# An antibody Fv against a helix-turn-helix regulator

The site on this helix-turn-helix transcriptional regulator from Weissella confusa posed a mixed chemical problem. Aromatic rings lay close to arginines, lysines and aspartates, so a binder had to cover greasy surface without stranding charges away from water.

Target sequence: MGLRELRKARRLTQRQVADRLGIPQNTLSRYESGKRNAVDFAHVYKLSKFYNVAPGEINPKYSDLEGK

Starting Fv: VH: QVQLQESGPGLVKPSETLSLTCTVSGGSVSSDDYLWGWIRQPPGKGLEWIGSIIGGEFTLYNPSLKSRVTISVDTSKNQFSLKMNSMTAADTAVYYCARINQIIYYGSGGAVTKSIDYWGQGTLVTVSS VL: QSALTQPPSVSGAPGQRVAISCTGSSAFIESPFIAHWYQQLPRTAPKLLIYGNSNRPSGVPDRFSGSQSGTSASLVITGLQPEDEADYFCQSYNLDISRFVFGTGTKVTVL

A model of the two together, with the target as the first chain:
């Protein structure tokens, strides 16, 4: 499930998620569209906790953090 | 005022495990506002990042050390710890605990960088038989 | 993965200006190159001196200044004083590889 689909499933806007997590909305937009591949570790943590999914589901670069 | 203080043994035998603890005052190790990390410096040499933890849960390690490093948090004592297995003479260094600040630039597509705004005083760990 | 390149040493007389370069590598692809600087006095821990290329934390004298262009940054010390004799390290964070990247270090000698 992609990052956009996780947000849509919760019926939230990009601004709602961005404001809640302290992530710039344009950064979140680029993460969702795949236009930014360099995803910050702290943003992966916040998104993982917010959506309640493993960090590898937020970004595959961090898949070896699963189980924490 | 945030203060960080390392504690642990100064001497470790080859092949054994290093265990260090950092006690934090003036901030919370479980907060996701900062990362908490370990950095080392061999005598007379440069600095090497070992790893960091955020929210008391997620860790990111230097790939060259990842197979033998664990960073963890004890929230009740407001401490975070480093364990490093299979120590060798090459691991002799001053070990610093650190608070890592996250700097966000909202212009230019939301750039992020990280700096170390507080360092512990450092503890020398010698690996010797 | 490569360390940031700094000159091994620079020197100056009291009152003079010294500059320390810090050069990144092509590993900064999507990640911007943003430099932070640390002063390490003899037998002490490093201390944050400059962050975000040019910002001074509270308590750092304005004779320390920083700048950045491309994948290179510079730390300038004006009005050099004996207590400025120390090692200086630059550091950046590369988002492409999720790593802290430290400079090789520069020893500043006050003549």
């Amino acid at each position: 499930m992609g990052l956009r689909e996780l947000r849509k499933a919760r019926r939230l806007t990009q601004r709602q998620v961005a404001d809640r997590l302290g992530i710039p909305q344009n950064t979140l937009s680029r993460y969702e569209s795949g236009k930014r591949n360099a995803v910050d570790f702290a943003h992966v943590y916040k998104l993982s906790k917010f959506y309640n999914v493993a960090p590898g589901e937020i970004n595959p670069k961090y898949s070896d953090l699963e189980g924490k | 005022q945030v203060q960080l203080q390392e504690s642990g043994p100064g001497l470790v035998k080859p092949s054994e495990t290093l265990s260090l603890t950092c006690t934090v005052s003036g901030g919370s190790v479980s907060s996701d506002d900062y990362l908490w990390g370990w950095i080392r410096q061999p005598p007379g040499k440069g600095l090497e990042w070992i790893g960091s933890i955020i929210g008391g849960e997620f860790t990111l390690y230097n790939p060259s050390l990842k197979s033998r490093v664990t960073i963890s948090v004890d929230t009740s004592k407001n401490q975070f710890s480093l364990k490093m297995n299979s120590m060798t003479a090459a691991d002799t260094a001053v070990y610093y605990c650190a608070r890592i600040n996250q700097i966000i630039y909202y212009g230019s597509g939301g750039a992020v960088t990280k700096s170390i705004d507080y360092w512990g005083q450092g503890t020398l760990v010698t690996v010797s038989s | 993965q490569s360390a940031l390149t700094q000159p091994p040493s620079v020197s100056g007389a009291p009152g003079q200006r010294v500059a320390i370069s810090c050069t990144g590598s092509s590993a900064f692809i999507e990640s911007p190159f943003i430099a932070h600087w640390y002063q390490q006095l003899p037998r002490t821990a490093p201390k944050l001196l400059i962050y975000g290329n040019s910002n001074r934390p509270s308590g750092v004298p304005d004779r320390f200044s920083g700048s950045q262009s491309g994948t290179s940054a510079s730390l300038v010390i004006t009005g050099l004083q004996p207590e400025d004799e120390a090692d200086y390290f630059c550091q950046s964070y590369n988002l492409d590889i999720s790593r802290f990247v430290f400079g090789t270090g520069t020893k500043v000698t006050v003549l």

The structures and outcomes here were all computed, and none was measured. Residues are numbered sequentially along each chain, not by an antibody scheme. Each trial was made on the best design so far, the parent, and compared with it.

## In and around heavy CDR3

The first trial swapped heavy serine 108 to valine, and the prediction suggested essentially unchanged binding. The serine had no steady contact, and the valine made only a backbone hydrogen bond to target Arg36. Its branched side chain apparently found nothing to cover, and the parent stayed.

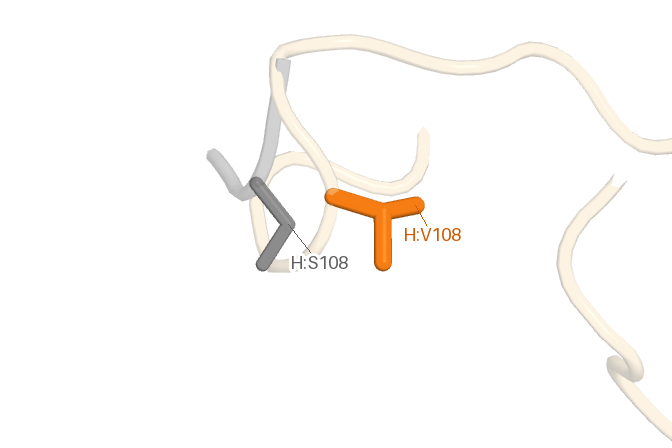
Heavy serine 108 to valine, with the old side chain gray and the new one orange; target residues, blue in these close-ups, are here too distant to be drawn. These views use one predicted model apiece and draw its polar contacts as dashes; the text counts only contacts that most of the models share.

Following heavy isoleucine 116 to leucine, the modelled complex was less stable. Neither residue held a contact with the target. Elsewhere, heavy Phe58 gained packing, while heavy Glu57 lost its salt bridge to target Lys49. The effect was presumably indirect, perhaps through the base of the loop, and the swap was dropped.

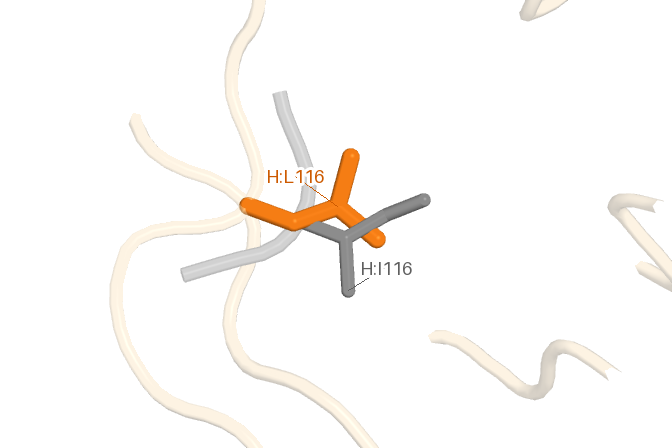
Heavy isoleucine 116 to leucine, with no target residue near enough to draw.

A variant carrying heavy leucine 35 to phenylalanine and heavy glycine 110 to aspartate was predicted to bind far less well than the parent. The new ring stayed against target Phe41 and added Ala42, while the aspartate kept the backbone bonds to target Thr27 and Arg36 and met Pro24. However, heavy Ile54 came off target Phe41, and heavy Tyr106 off target Pro24. Each larger residue may have displaced a neighbour, though neither could be blamed alone. Both were discarded.

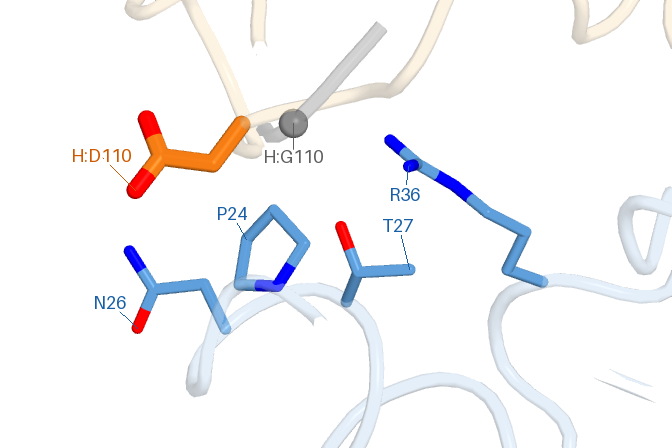
Heavy glycine 110 to aspartate, beside target Pro24, Asn26, Thr27 and Arg36.

## The light CDR3 edge

Light leucine 95 to isoleucine was predicted to be very detrimental to binding. Both side chains rested on target Asp40, but the backbone bond to target Lys61 disappeared, as did the bonds from heavy Gly109 and Gly110 to target Arg36. Isoleucine branches next to the main chain, which may have disturbed how the loops sat. Leucine stayed.

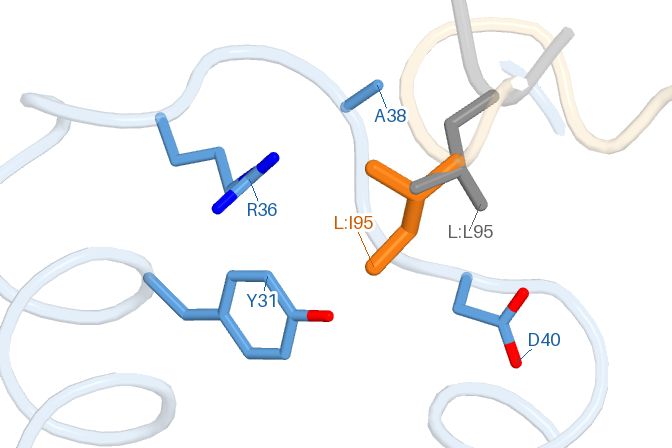
Light leucine 95 to isoleucine, with target Tyr31, Arg36, Ala38 and Asp40.

With light serine 98 to threonine, the computed interface was likely worse than the parent's. Serine had hydrogen-bonded to target Lys61 and Tyr62, whereas threonine held only Lys61. Since the hydroxyl was still there, the added methyl was probably awkward in this spot, and the swap was set aside.

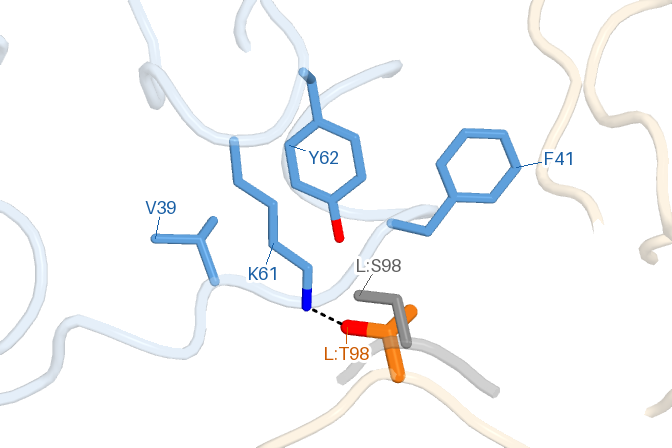
Light serine 98 to threonine, near target Val39, Phe41, Lys61 and Tyr62.

## Around target Asp40, His43 and Tyr62

Modelling heavy valine 112 to proline suggested better binding, and this variant became the parent. Valine had only grazed target Asp40 and His43, while proline settled against both. Backbone bonding to target Arg36 also moved from heavy Gly109 and Gly110 to heavy Ser108. Proline's ring restricts the backbone and offers a compact packing surface, and either property may have helped.

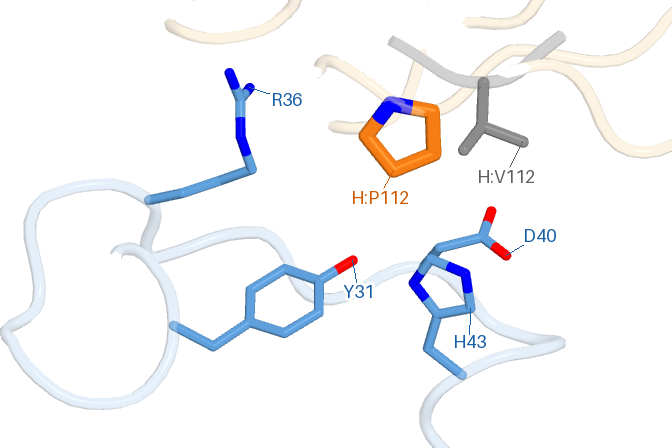
Heavy valine 112 to proline, among target Tyr31, Arg36, Asp40 and His43.

After heavy isoleucine 103 to valine, light isoleucine 97 to serine and light serine 98 to glycine, the predicted complex was more stable, and all three were carried forward. Heavy position 103 had no steady contact either way, and light position 97 traded a faint touch on target Lys61 for one on Tyr62. The glycine gave up both of serine's hydrogen bonds, so those were evidently dispensable in this combination.

Meanwhile heavy Leu60 reached target Tyr62 and light Tyr93 bonded to target Asp40, although light Glu30 left target Asn37. Trimming the light loop may have let its neighbours approach, but no single swap could be credited.

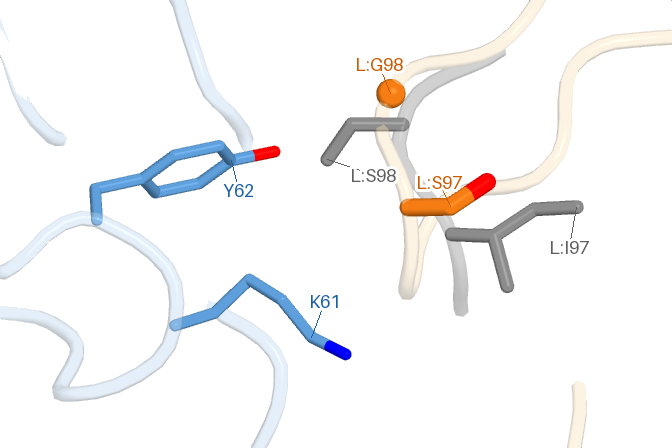
Light serine 98 to glycine and light isoleucine 97 to serine, with target Lys61 and Tyr62.

The design with heavy aspartate 32 to serine and heavy glutamine 102 to isoleucine outperformed the parent in predicted binding and replaced it. Serine kept the contact with target Tyr45 but not Lys46. Isoleucine lay on target Ala42 as glutamine had, plausibly a better match for that methyl group. Nearby, heavy Tyr105 took over target Pro24 from heavy Ile104, and both packed against and hydrogen-bonded to target His43. That rearrangement may explain the gain, which belonged to the pair of swaps.

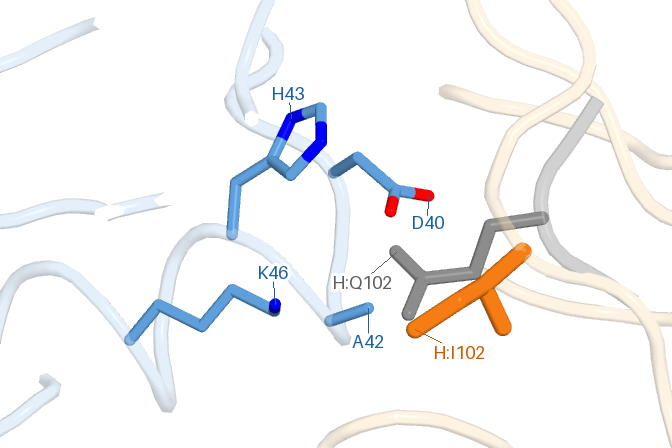
Heavy glutamine 102 to isoleucine, with target Asp40, Ala42, His43 and Lys46.

## The aromatic patch and the heavy CDR3 tip

Together, heavy serine 32 to arginine, heavy phenylalanine 58 to serine and heavy tyrosine 105 to phenylalanine were predicted to harm binding severely, and none was kept. The variant could not be placed reliably on the target, so only the old contacts offered clues. Heavy Ser32 had touched target Tyr45, and heavy Phe58 had covered target Phe41, Tyr45, Pro55 and Leu65. A serine could hardly fill that hydrophobic patch, and phenylalanine at heavy 105 lacked the hydroxyl that probably bonded to target His43.

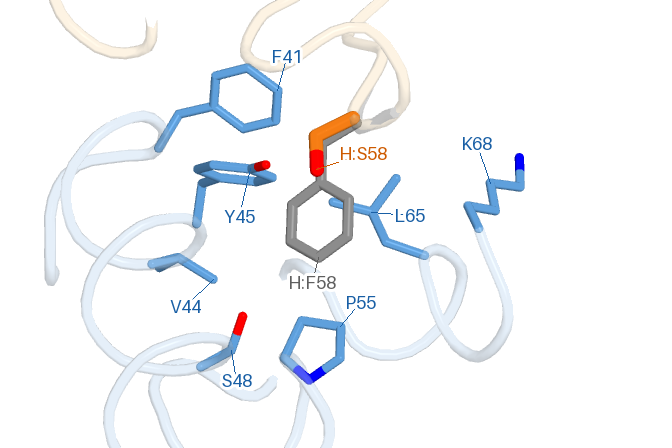
Heavy phenylalanine 58 to serine, laid onto the parent's pose beside target Phe41, Tyr45, Pro55 and Leu65.

For heavy serine 108 to histidine, the computed interface was likely on a par with the parent's, so serine remained. Both residues bonded to target Asn26 through the backbone. As with the earlier valine, the side chain here seemed to matter little.

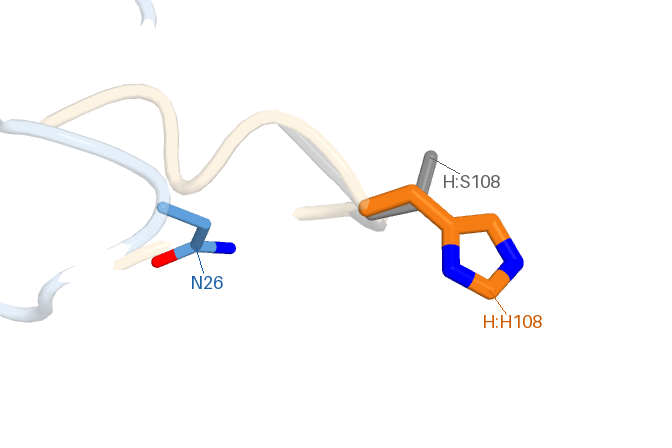
Heavy serine 108 to histidine, next to target Asn26.

The prediction for heavy serine 32 to tyrosine with heavy phenylalanine 58 to isoleucine pointed to poorer binding, and the parent stood. Tyrosine touched target Lys46 as well as Tyr45. Isoleucine retained target Phe41, Tyr45 and Leu65, lost Pro55, and picked up Glu66 and Gly67. A branched aliphatic group may fit these rings less well than another ring does, although the tyrosine could also have been responsible.

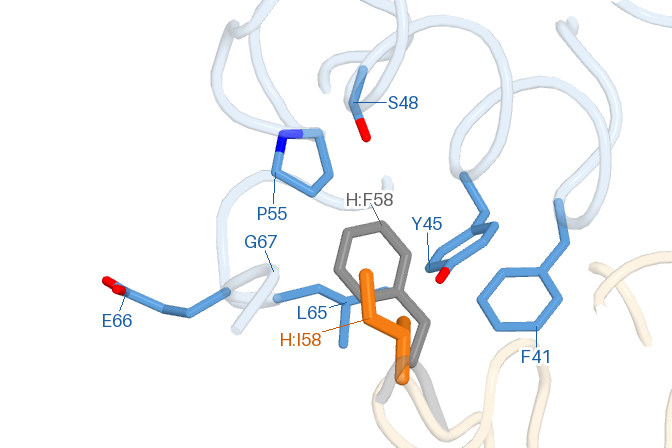
Heavy phenylalanine 58 to isoleucine, with target Phe41, Tyr45, Pro55, Leu65, Glu66 and Gly67.

## The charged stretch and heavy CDR2

Following heavy threonine 59 to leucine, heavy alanine 111 to glutamine and heavy lysine 114 to tryptophan, the modelled complex was much less stable. The first two positions only brushed the target, before and after. Tryptophan hydrogen-bonded to target Asp40 and lay against it and Ala42, but the lysine's salt bridge to Asp40 was gone. Heavy Tyr105 also lost its bond to target His43. Putting a bulky neutral ring where a positive charge had met a carboxylate was a plausible cause, though not an isolated one. All three swaps were dropped.

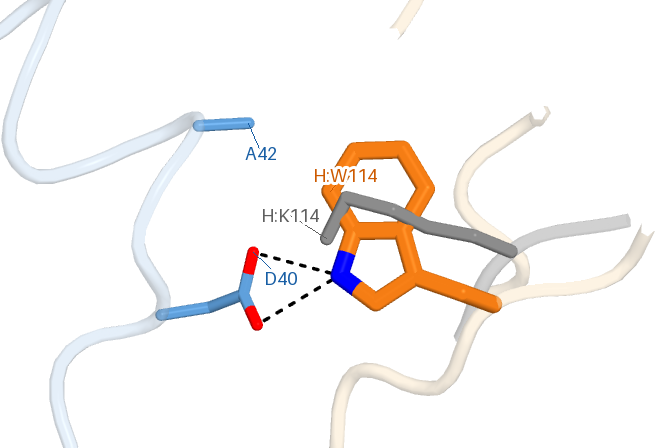
Heavy lysine 114 to tryptophan, beside target Asp40 and Ala42.

Carrying heavy tyrosine 105 to isoleucine and light glutamate 30 to aspartate, the Fv fell far short of the parent in predicted binding and was not kept. In the parent, the glutamate lay along target Arg30, Lys35 and Arg36, forming salt bridges with both arginines, while the tyrosine held target Pro24 and His43. Neither replacement maintained any contact. Aspartate has the same charge but is one methylene shorter, so reach may have been lacking at both positions.

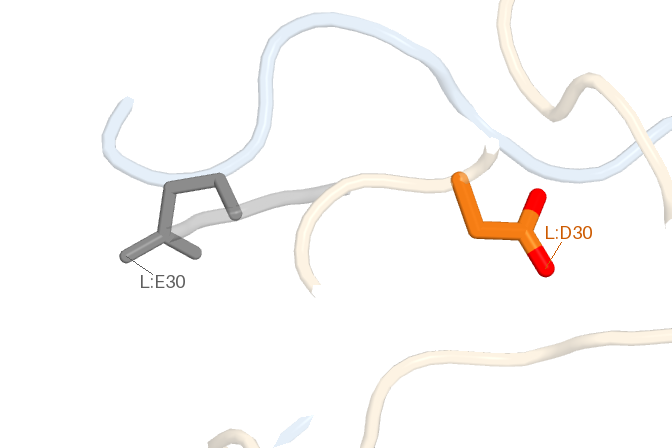
Light glutamate 30 to aspartate, with the old binder laid onto the new pose and no target residue close enough to draw.

Heavy leucine 60 to methionine with heavy proline 112 to threonine was expected to be strongly detrimental to binding, and the parent again stayed. Methionine kept leucine's partners, target Phe41 and Tyr62. Threonine exchanged proline's packing against target Arg36, Asp40 and His43 for a hydrogen bond to Asp40, and heavy Tyr105 came away from the target. Given the earlier result with proline alone, its loss was the likelier culprit.

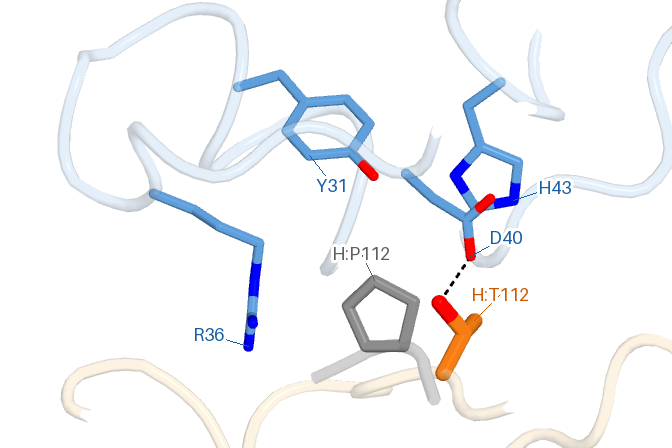
Heavy proline 112 to threonine, among target Tyr31, Arg36, Asp40 and His43.

With heavy phenylalanine 58 to tyrosine, the computed interface was likely about equal to the parent's. The ring kept its partners, added target Val44 and Ser48, and hydrogen-bonded to that serine. The new bond may only have repaid the cost of taking a hydroxyl out of water. Phenylalanine stayed.

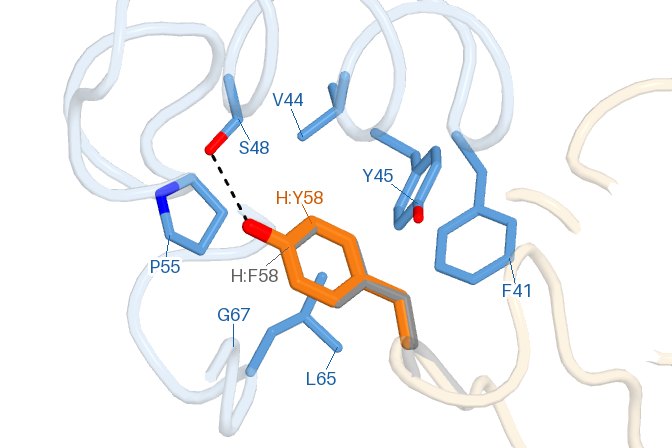
Heavy phenylalanine 58 to tyrosine, with target Phe41, Val44, Tyr45, Ser48, Pro55 and Leu65.

## The whole interface

The best design came from the eighth trial, with a confidently modelled interface and far better predicted binding than the start. Its new residues were heavy Ser32, Ile102, Val103 and Pro112, and light Ser97 and Gly98.

Final Fv: VH: QVQLQESGPGLVKPSETLSLTCTVSGGSVSSSDYLWGWIRQPPGKGLEWIGSIIGGEFTLYNPSLKSRVTISVDTSKNQFSLKMNSMTAADTAVYYCARINIVIYYGSGGAPTKSIDYWGQGTLVTVSS VL: QSALTQPPSVSGAPGQRVAISCTGSSAFIESPFIAHWYQQLPRTAPKLLIYGNSNRPSGVPDRFSGSQSGTSASLVITGLQPEDEADYFCQSYNLDSGRFVFGTGTKVTVL

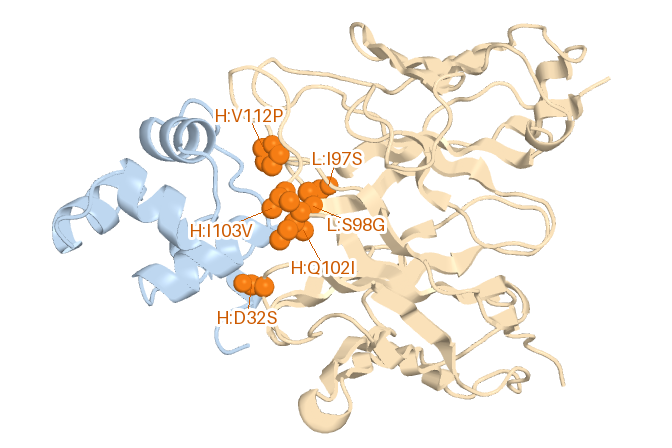
The final complex, with the target pale blue, the binder pale orange and the side chains that differ from the start as orange spheres.

The predictions favored hydrophobic cover for target Phe41, Ala42 and Tyr45, supplied by heavy Leu35, Ile54, Leu60 and Ile102 and an aromatic ring at heavy 58. Around target His43, they favored proline at heavy 112 and tyrosine at heavy 105. The preferred designs also paired the target's charges: light Glu30 with target Arg30 and Arg36, heavy Lys114 with target Asp40, and heavy Glu57 with target Lys49. Of the gains, only the proline's was isolated by a single swap.

Heavy 108 tolerated different side chains, but the predictions argued against isoleucine at light 95, threonine at light 98 and leucine at heavy 116, however conservative those looked. With the caution due to combined swaps, they also disfavored enlarging heavy Leu35 or Gly110, removing the rings at heavy 58 or 105, and shortening or neutralizing the residues that formed salt bridges.